Notebook: nanobody rounds against heat shock protein STI from Triticinae

The target is heat shock protein STI from Triticinae, shown here as a sequence that may be one domain of it.

Target sequence: MEIKQLEDDNFVKERVSDLKRQADEAFKKQGYLNASVLYTQALKMDNFDAKLLSNRSLCWLRMGDGQRAFDDAAKCKRLRPKWAKAHYRQGAALMFMKEYMLRIPHSRVV

Starting nanobody, numbered sequentially along the chain: DVQLVESGGGLVQPGGSLRLSCAASESISSKDIMAWYRQGPGEQRELVAVILDDGSRVYADSVKGRFTISRDNAKNMVYLLMSNLRPEDTAVYYCNRNLQEPWGQGTQVTVSS

Computed backbone of the complex, before any changes:
């Protein structure tokens, strides 16, 4: 049990590291959809990684999804309230959504 | 152990439509990330559509507005509705669960006059 537990923990750690590496590579090639899905799979295995949330937030922003960018940044900020990048990500998402809303005609009602 | 079998491909004229199906051998969890990839001749496999673990749907820019991914959990099915097809959509299309290997055989879509 103990040896198998350690082997299982190492496997998960290696898988998350590999997913993160692949996501970072996709991001550098401007493959933001691929990167976001890879970060998502990594986050399923490591729910509390603020750096993955920060990176995925940027992916959503680059794809024009301000709401998802904000949601990830907010989770990131909850995990690391004093991390300057988390606040930057949230602010960037809010600015994106504000600018987009200012471009939409006034006929919106719901 | 979950096997995914793609079907519904074929030959279609430009501007046409097809619906691809992906049958799962057992229940698909709502937390599973379900995706469609495609691989054209001499190209690498690329992600075109995904249903994320929160149920939301995201598309590659090349297919946005033309393709719709959906799922029917009661039937263990995932679909890709393709409309306004173009020659560059010609590829083998693959369904995928949680970005894991192995890949299935895929289903060929050919868009030609």
């Amino acid at each position: 049990m103990e040896i198998k537990q350690l082997e299982d923990d190492n496997f998960v750690k290696e898988r998350v590291s590999d997913l993160k590496r692949q996501a970072d590579e996709a991001f550098k090639k401007q493959g933001y959809l691929n990167a976001s899905v890879l970060y998502t799979q990594a986050l399923k295995m490591d729910n509390f990684d603020a750096k993955l949330l920060s990176n995925r937030s940027l992916c959503w922003l680059r794809m024009g999804d301000g709401q998802r960018a904000f949601d990830d940044a907010a989770k990131c900020k909850r995990l690391r309230p004093k991390w300057a990048k988390a606040h930057y990500r949230q602010g960037a998402a809010l600015m994106f959504m504000k600018e987009y809303m200012l471009r939409i005609p006034h006929s919106r009602v719901v | 152990d979950v096997q995914l079998v793609e079907s519904g491909g074929g030959l279609v004229q430009p501007g046409g439509s097809l619906r691809l199906s992906c049958a799962a051998s057992e229940s698909i969890s709502s937390k599973d990330i379900m995706a469609w990839y495609r691989q054209g001749p001499g190209e690498q496999r690329e992600l075109v559509a995904v249903i994320l673990d929160d149920g939301s749907r995201v598309y590659a820019d090349s297919v946005k507005g033309r393709f719709t991914i959906s799922r029917d959990n009661a039937k263990n099915m995932v679909y890709l509705l393709m409309s306004n097809l173009r020659p560059e959509d010609t590829a083998v299309y693959y369904c995928n669960r949680n970005l894991q290997e192995p890949w299935g055989q895929g289903t060929q879509v050919t868009v030609s006059s």

Every structure and every change in binding described here is computed by a prediction model; none has been measured in a laboratory.

Round 1. The parent sequence, here the starting nanobody, takes the mutation L52F. Leu52 sits in CDR2, where its greasy side chain rests against the target's Trp60. Phenylalanine is also greasy, but it is larger and carries a flat aromatic ring. The mutation is predicted to be harmful, and the parent sequence is kept. The model does not settle on a trustworthy placement for the variant, so no new contacts can be listed for Phe52. A likely reason is size: the space beside Trp60 may suit leucine better than a bulkier ring.

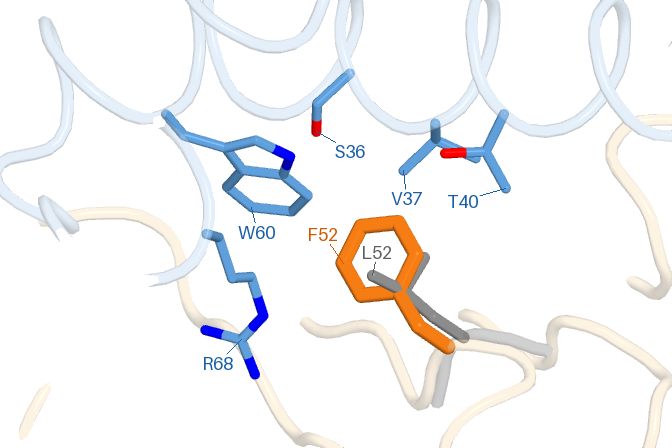
Close-up of L52F, with the old side chain in gray, the new one in orange and the target's Ser36, Val37, Thr40, Trp60 and Arg68 in blue. Each close-up shows one of several predicted models, with close polar atoms joined by dashes; the text goes by what most predictions agree on, which may be fewer bonds.

Round 2. The same CDR2 position is changed again, this time by L52Q. The parent still has Leu52 against the target's Trp60. Glutamine is close to leucine in size but ends in a polar amide. Predicted binding is far weaker, and Leu52 stays in the parent sequence. Once more the model offers no dependable pose, so whatever Gln52 might touch remains unknown. The likely cause is polarity, since an amide is a poor substitute for a hydrophobic side chain next to a large aromatic residue.

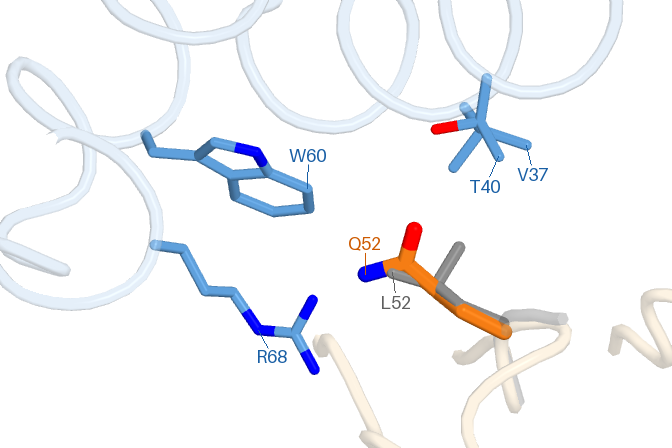
Close-up of L52Q, the variant laid onto the earlier design's pose, with the target's Val37, Thr40, Trp60 and Arg68.

Round 3. The mutation L99R moves attention to CDR3. In the parent sequence, Leu99 lies against the target's Val37 and Leu38, two hydrophobic residues on a helix. Arginine is longer and positively charged. The variant ranks far lower than its parent, which is carried forward unchanged. No reliable arrangement of the complex emerges with Arg99 in place. The probable reason is that a charged side chain loses the favorable company of Val37 and Leu38, which offer nothing to balance its charge.

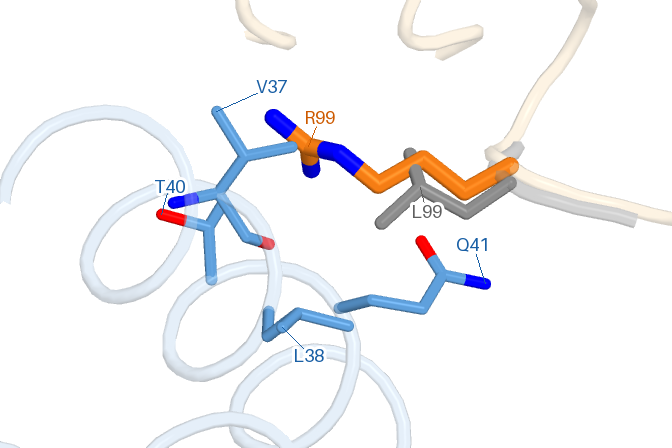
Close-up of L99R, the variant laid onto the earlier design's pose, with the target's Val37, Leu38, Thr40 and Gln41.

Round 4. In CDR1, D32E lengthens an acidic side chain by one carbon and leaves its negative charge in place. Asp32 makes only slight contact with the target's Lys44. Computed binding goes down, and the parent sequence keeps Asp32. The model cannot place the glutamate variant with confidence, so its contacts are unresolved. Because the charge is the same before and after, the added length is the more likely source of trouble, although the weak contact seen in the parent does little to explain the loss.

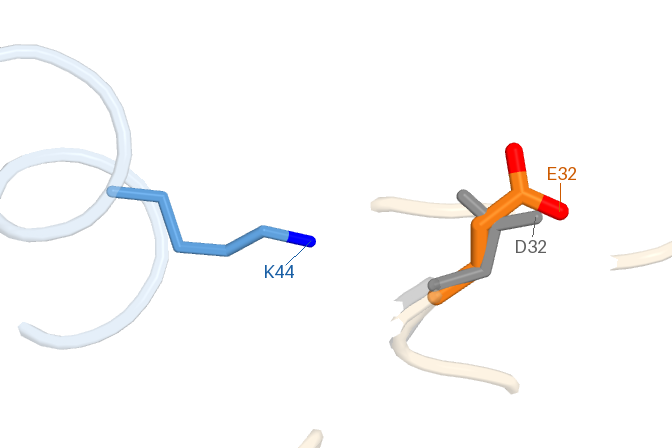
Close-up of D32E, with the target's Lys44.

Round 5. Y59F removes a single hydroxyl group from a side chain near the end of CDR2. Tyr59 only grazes the target's Leu33. The mutation is predicted to be harmless: the variant and its parent rank about level, and the parent sequence is retained. Phe59 keeps the same light touch on Leu33. The inference is modest: the hydroxyl seems to contribute little here, which fits a neighbor that is purely hydrophobic.

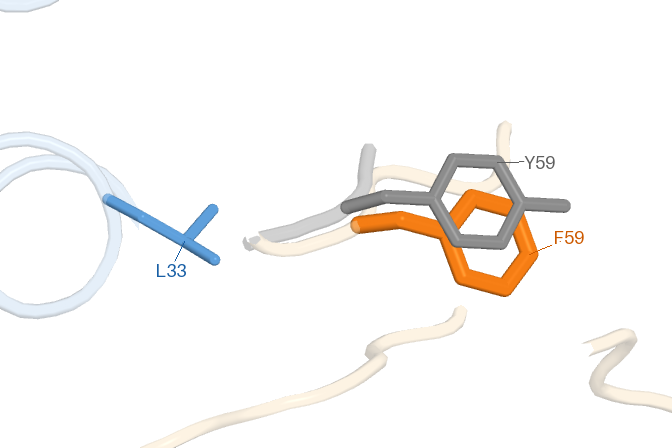
Close-up of Y59F, with the target's Leu33.

Round 6. D54Y replaces an acidic CDR2 residue with a large aromatic one. In the parent sequence, Asp54 forms a salt bridge with the target's Arg68. The variant underperforms its parent in silico, so Asp54 remains. The model gives no pose for Tyr54 that can be relied on. The simplest explanation is charge: tyrosine is neutral under ordinary conditions and cannot replace the ionic pairing between aspartate and arginine.

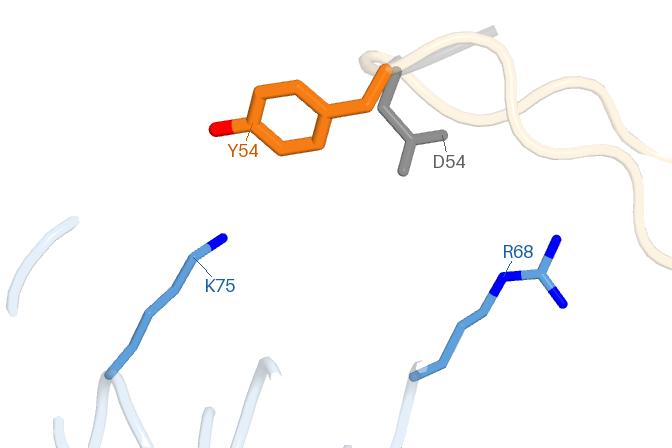
Close-up of D54Y, with the target's Arg68 and Lys75.

Round 7. K31R exchanges one positively charged CDR1 residue for another. Lys31 reaches the target through its backbone, which hydrogen-bonds to Lys44. The mutation is predicted to be helpful, and Arg31 enters the parent sequence. The listed contact is unchanged: the backbone of Arg31 makes the same hydrogen bond to Lys44. Since that bond does not depend on the side chain's identity, the contacts do not explain the gain. All that can be said is that the exchange preserves positive charge and that the model prefers the arginine.

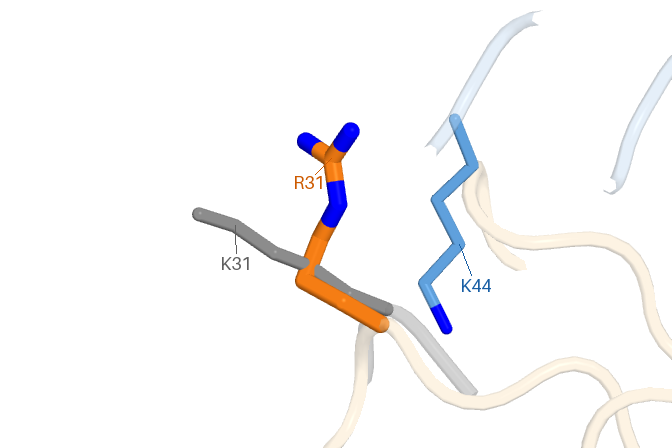
Close-up of K31R, with the target's Lys44.

Round 8. With Arg31 now in the parent sequence, S56T adds one methyl group to a small CDR2 residue. Ser56 hydrogen-bonds to the target's Arg68. Computed binding goes down sharply, and the parent keeps its serine. No confident placement is available for Thr56, so it is unclear whether the bond to Arg68 survives. Threonine has a hydroxyl just as serine does, so loss of that group cannot be the cause. The extra bulk might be, but the contacts do not settle why so small a change costs so much.

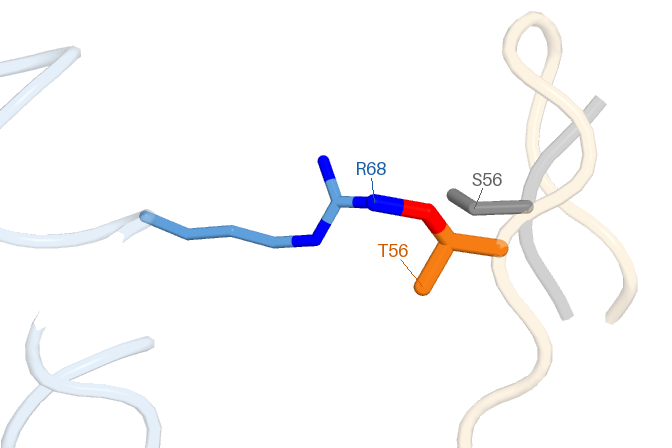
Close-up of S56T, with the target's Arg68.

Round 9. Y59F is tried a second time, now beside Arg31. Tyr59 still has no more than a marginal contact with the target's Leu33. Predicted binding is again about the same, and the parent sequence continues with Tyr59. Phe59 makes the same marginal contact. The repeat agrees with the earlier round: with or without Arg31, the tyrosine hydroxyl appears to be dispensable for this interface.

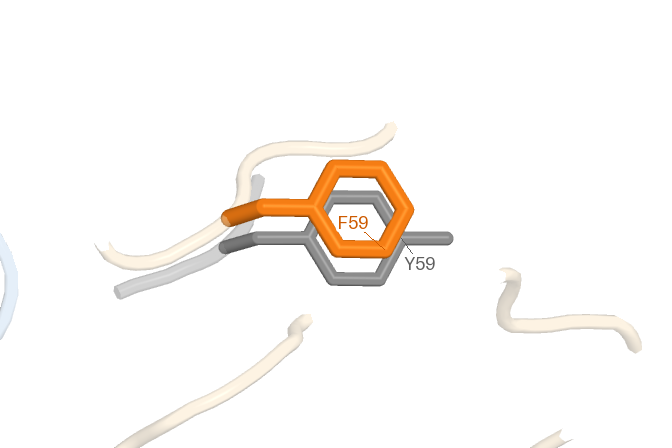
Close-up of Y59F in the second test, where no target residue is close enough to be drawn.

Round 10. D32R reverses the charge at a CDR1 position. Asp32 lies at the edge of the contact with the target's Lys44, touching it lightly. The mutation is predicted to be strongly harmful, and Asp32 is retained. The model finds no arrangement for the Arg32 variant that it can support. Charge offers a plausible reason: arginine and Lys44 are both positive and should repel each other, whereas aspartate carries the opposite charge to the lysine.

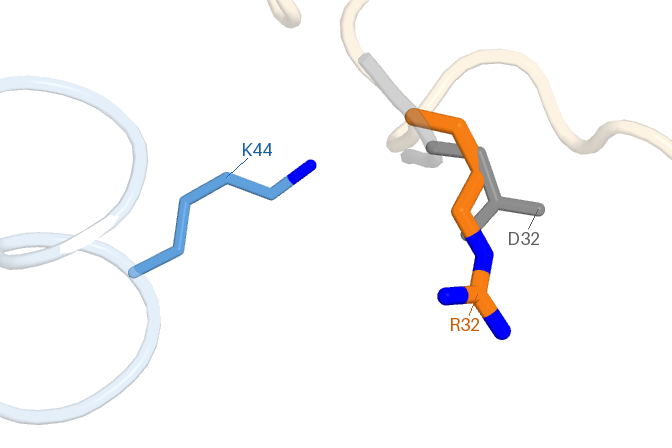
Close-up of D32R, with the target's Lys44.

Round 11. D32E returns, this time with Arg31 next to it in the binder. As before, Asp32 has a faint contact with the target's Lys44, and glutamate keeps the negative charge on a longer side chain. The variant ranks far lower than its parent, a larger drop than in the first test, and the parent sequence does not change. Again there is no trustworthy pose to read contacts from. Both tests point the same way: negative charge alone does not seem to be enough at position 32, and the shorter acid is favored.

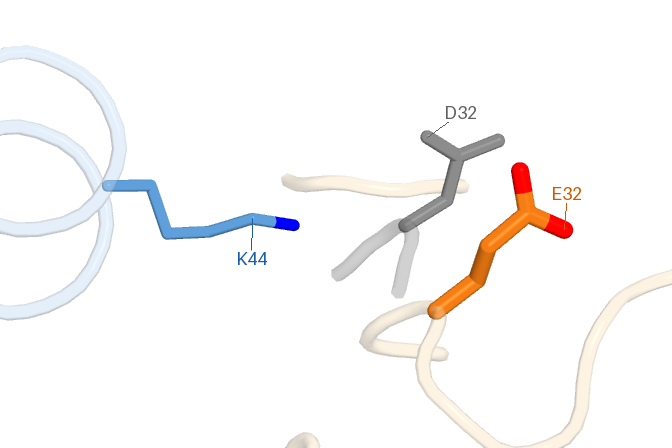
Close-up of D32E in the second test, with the target's Lys44.

Round 12. V58L enlarges a hydrophobic CDR2 side chain by one carbon. Val58 nestles against the target's Leu33 and Trp60. The variant outperforms its parent in silico, and Leu58 joins Arg31 in the parent sequence. Leu58 keeps the same two partners, Leu33 and Trp60. As the partners do not change, the gain probably comes from the larger greasy surface that leucine can offer them.

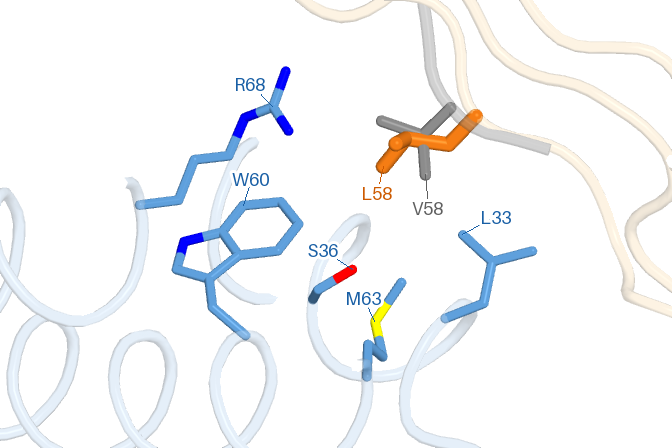
Close-up of V58L, with the target's Leu33, Ser36, Trp60, Met63 and Arg68.

Round 13. L99K revisits the CDR3 position with a different charged residue. In the current parent sequence, the backbone of Leu99 hydrogen-bonds to the target's Arg15, while its side chain lies against Val37, Leu38 and Gln41. Predicted binding is weaker with lysine, and Leu99 is kept. This time the pose can be read: Lys99 retains the backbone bond to Arg15 and gains a hydrogen bond to Gln22, but of the three packing partners only Leu38 remains. The new polar contact probably does not repay the hydrophobic contact that is lost.

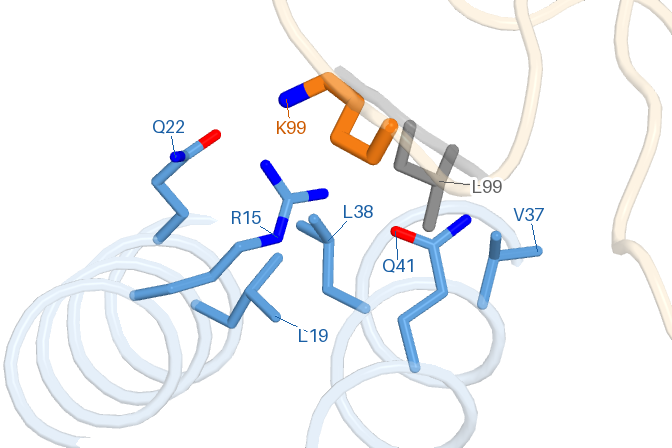
Close-up of L99K, with the target's Arg15, Leu19, Gln22, Val37, Leu38 and Gln41.

Round 14. S56Y puts a large aromatic side chain where a small one stood in CDR2. Ser56 hydrogen-bonds to the target's Arg68. The mutation is predicted to be helpful, and Tyr56 is carried forward with Arg31 and Leu58. Tyr56 now hydrogen-bonds to the target's Asp65 and lies against Arg68. A reasonable inference is that tyrosine gains by combining a polar hydroxyl with a broad ring, so that it engages two target residues. Threonine, tried here earlier, has a hydroxyl but no such ring.

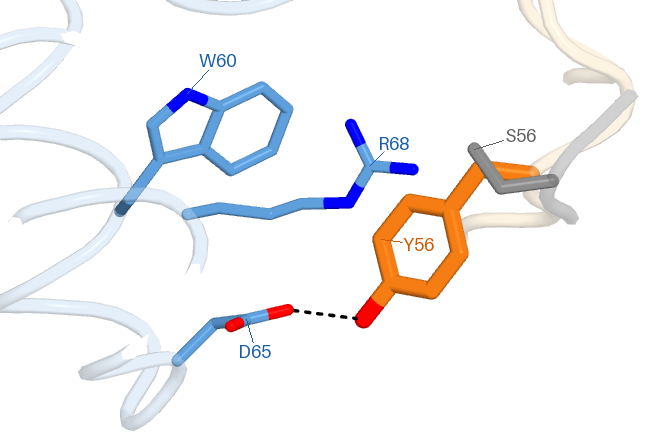
Close-up of S56Y, with the target's Trp60, Asp65 and Arg68.

Round 15. D32Y swaps the small CDR1 acid for a neutral aromatic residue. Asp32 has its usual slight contact with the target's Lys44. Computed binding falls by a large margin, and the parent sequence holds on to Asp32. Tyr32 touches Lys44 just as lightly, so the listed contacts do not account for the size of the loss. The missing negative charge near a lysine may contribute, as may the much greater bulk.

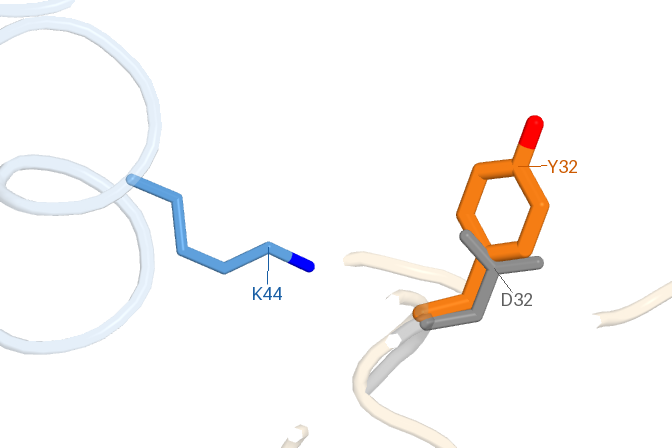
Close-up of D32Y, with the target's Lys44.

Round 16. S29V replaces a small polar CDR1 residue with a hydrophobic one. Ser29 has no lasting contact with the target. The change makes no real difference to predicted binding, and the parent sequence stays with Ser29. Val29 has no lasting contact either. A neutral outcome is what one would expect from a position that lies away from the interface.

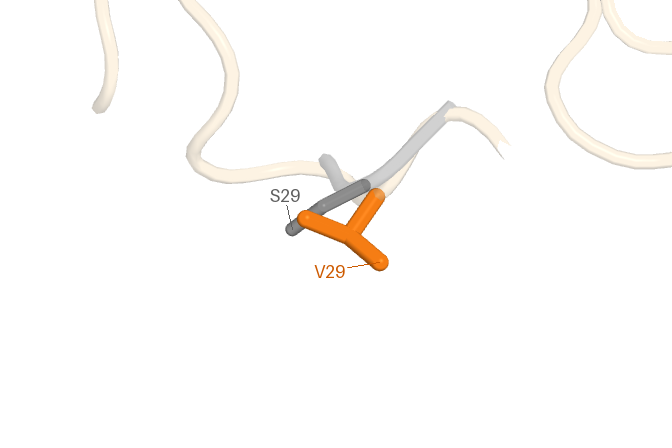
Close-up of S29V, where no target residue is close enough to be drawn.

The overall best is therefore the parent sequence that emerged from round 14, which carries K31R/V58L/S56Y. It is predicted to bind far better than the starting nanobody, and the model is confident of its interface. Each of the three mutations was tested singly on the parent of its time, and each ranked higher.

Final nanobody: DVQLVESGGGLVQPGGSLRLSCAASESISSRDIMAWYRQGPGEQRELVAVILDDGYRLYADSVKGRFTISRDNAKNMVYLLMSNLRPEDTAVYYCNRNLQEPWGQGTQVTVSS

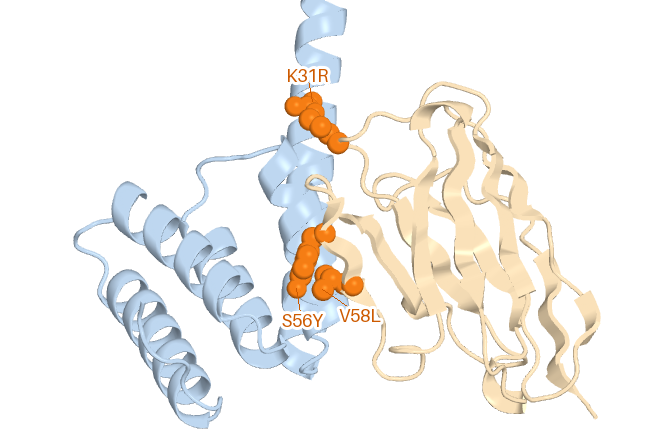
The whole final complex, with the target in pale blue, the binder in pale orange and the side chains that differ from the start as orange spheres.

What the predictions favor for this target is a hydrophobic core with charged and polar contacts around it. In the core, binder positions 52, 58 and 99 face the target's Leu33, Val37, Leu38 and Trp60. Position 52 is best left as leucine, since both a larger ring and a polar amide rank lower. Position 58 gains from leucine over valine. Position 99 also favors leucine, and both positively charged replacements are predicted to weaken binding. Ile33, Leu47 and Val50 add further greasy contacts, but they were never varied, so their importance is inferred from the modelled complex alone.

Around this core, the target presents Lys44 and Arg68, which suit acidic partners. Asp54 pairs with Arg68, and losing that charge to tyrosine is predicted to be harmful. Asp32, near Lys44, tolerates no replacement tried: a longer acid, a positive charge and an aromatic ring all rank lower, though its slight contact does not fully explain why. Asp53 and Asn98 also meet Lys44, but remain untested. Position 56 favors tyrosine, which reaches Asp65 and Arg68; serine is acceptable, and threonine is best avoided. Arginine is preferred to lysine at position 31, for reasons the contacts do not show. Positions 29 and 59 appear to matter little, at least for the single change tried at each.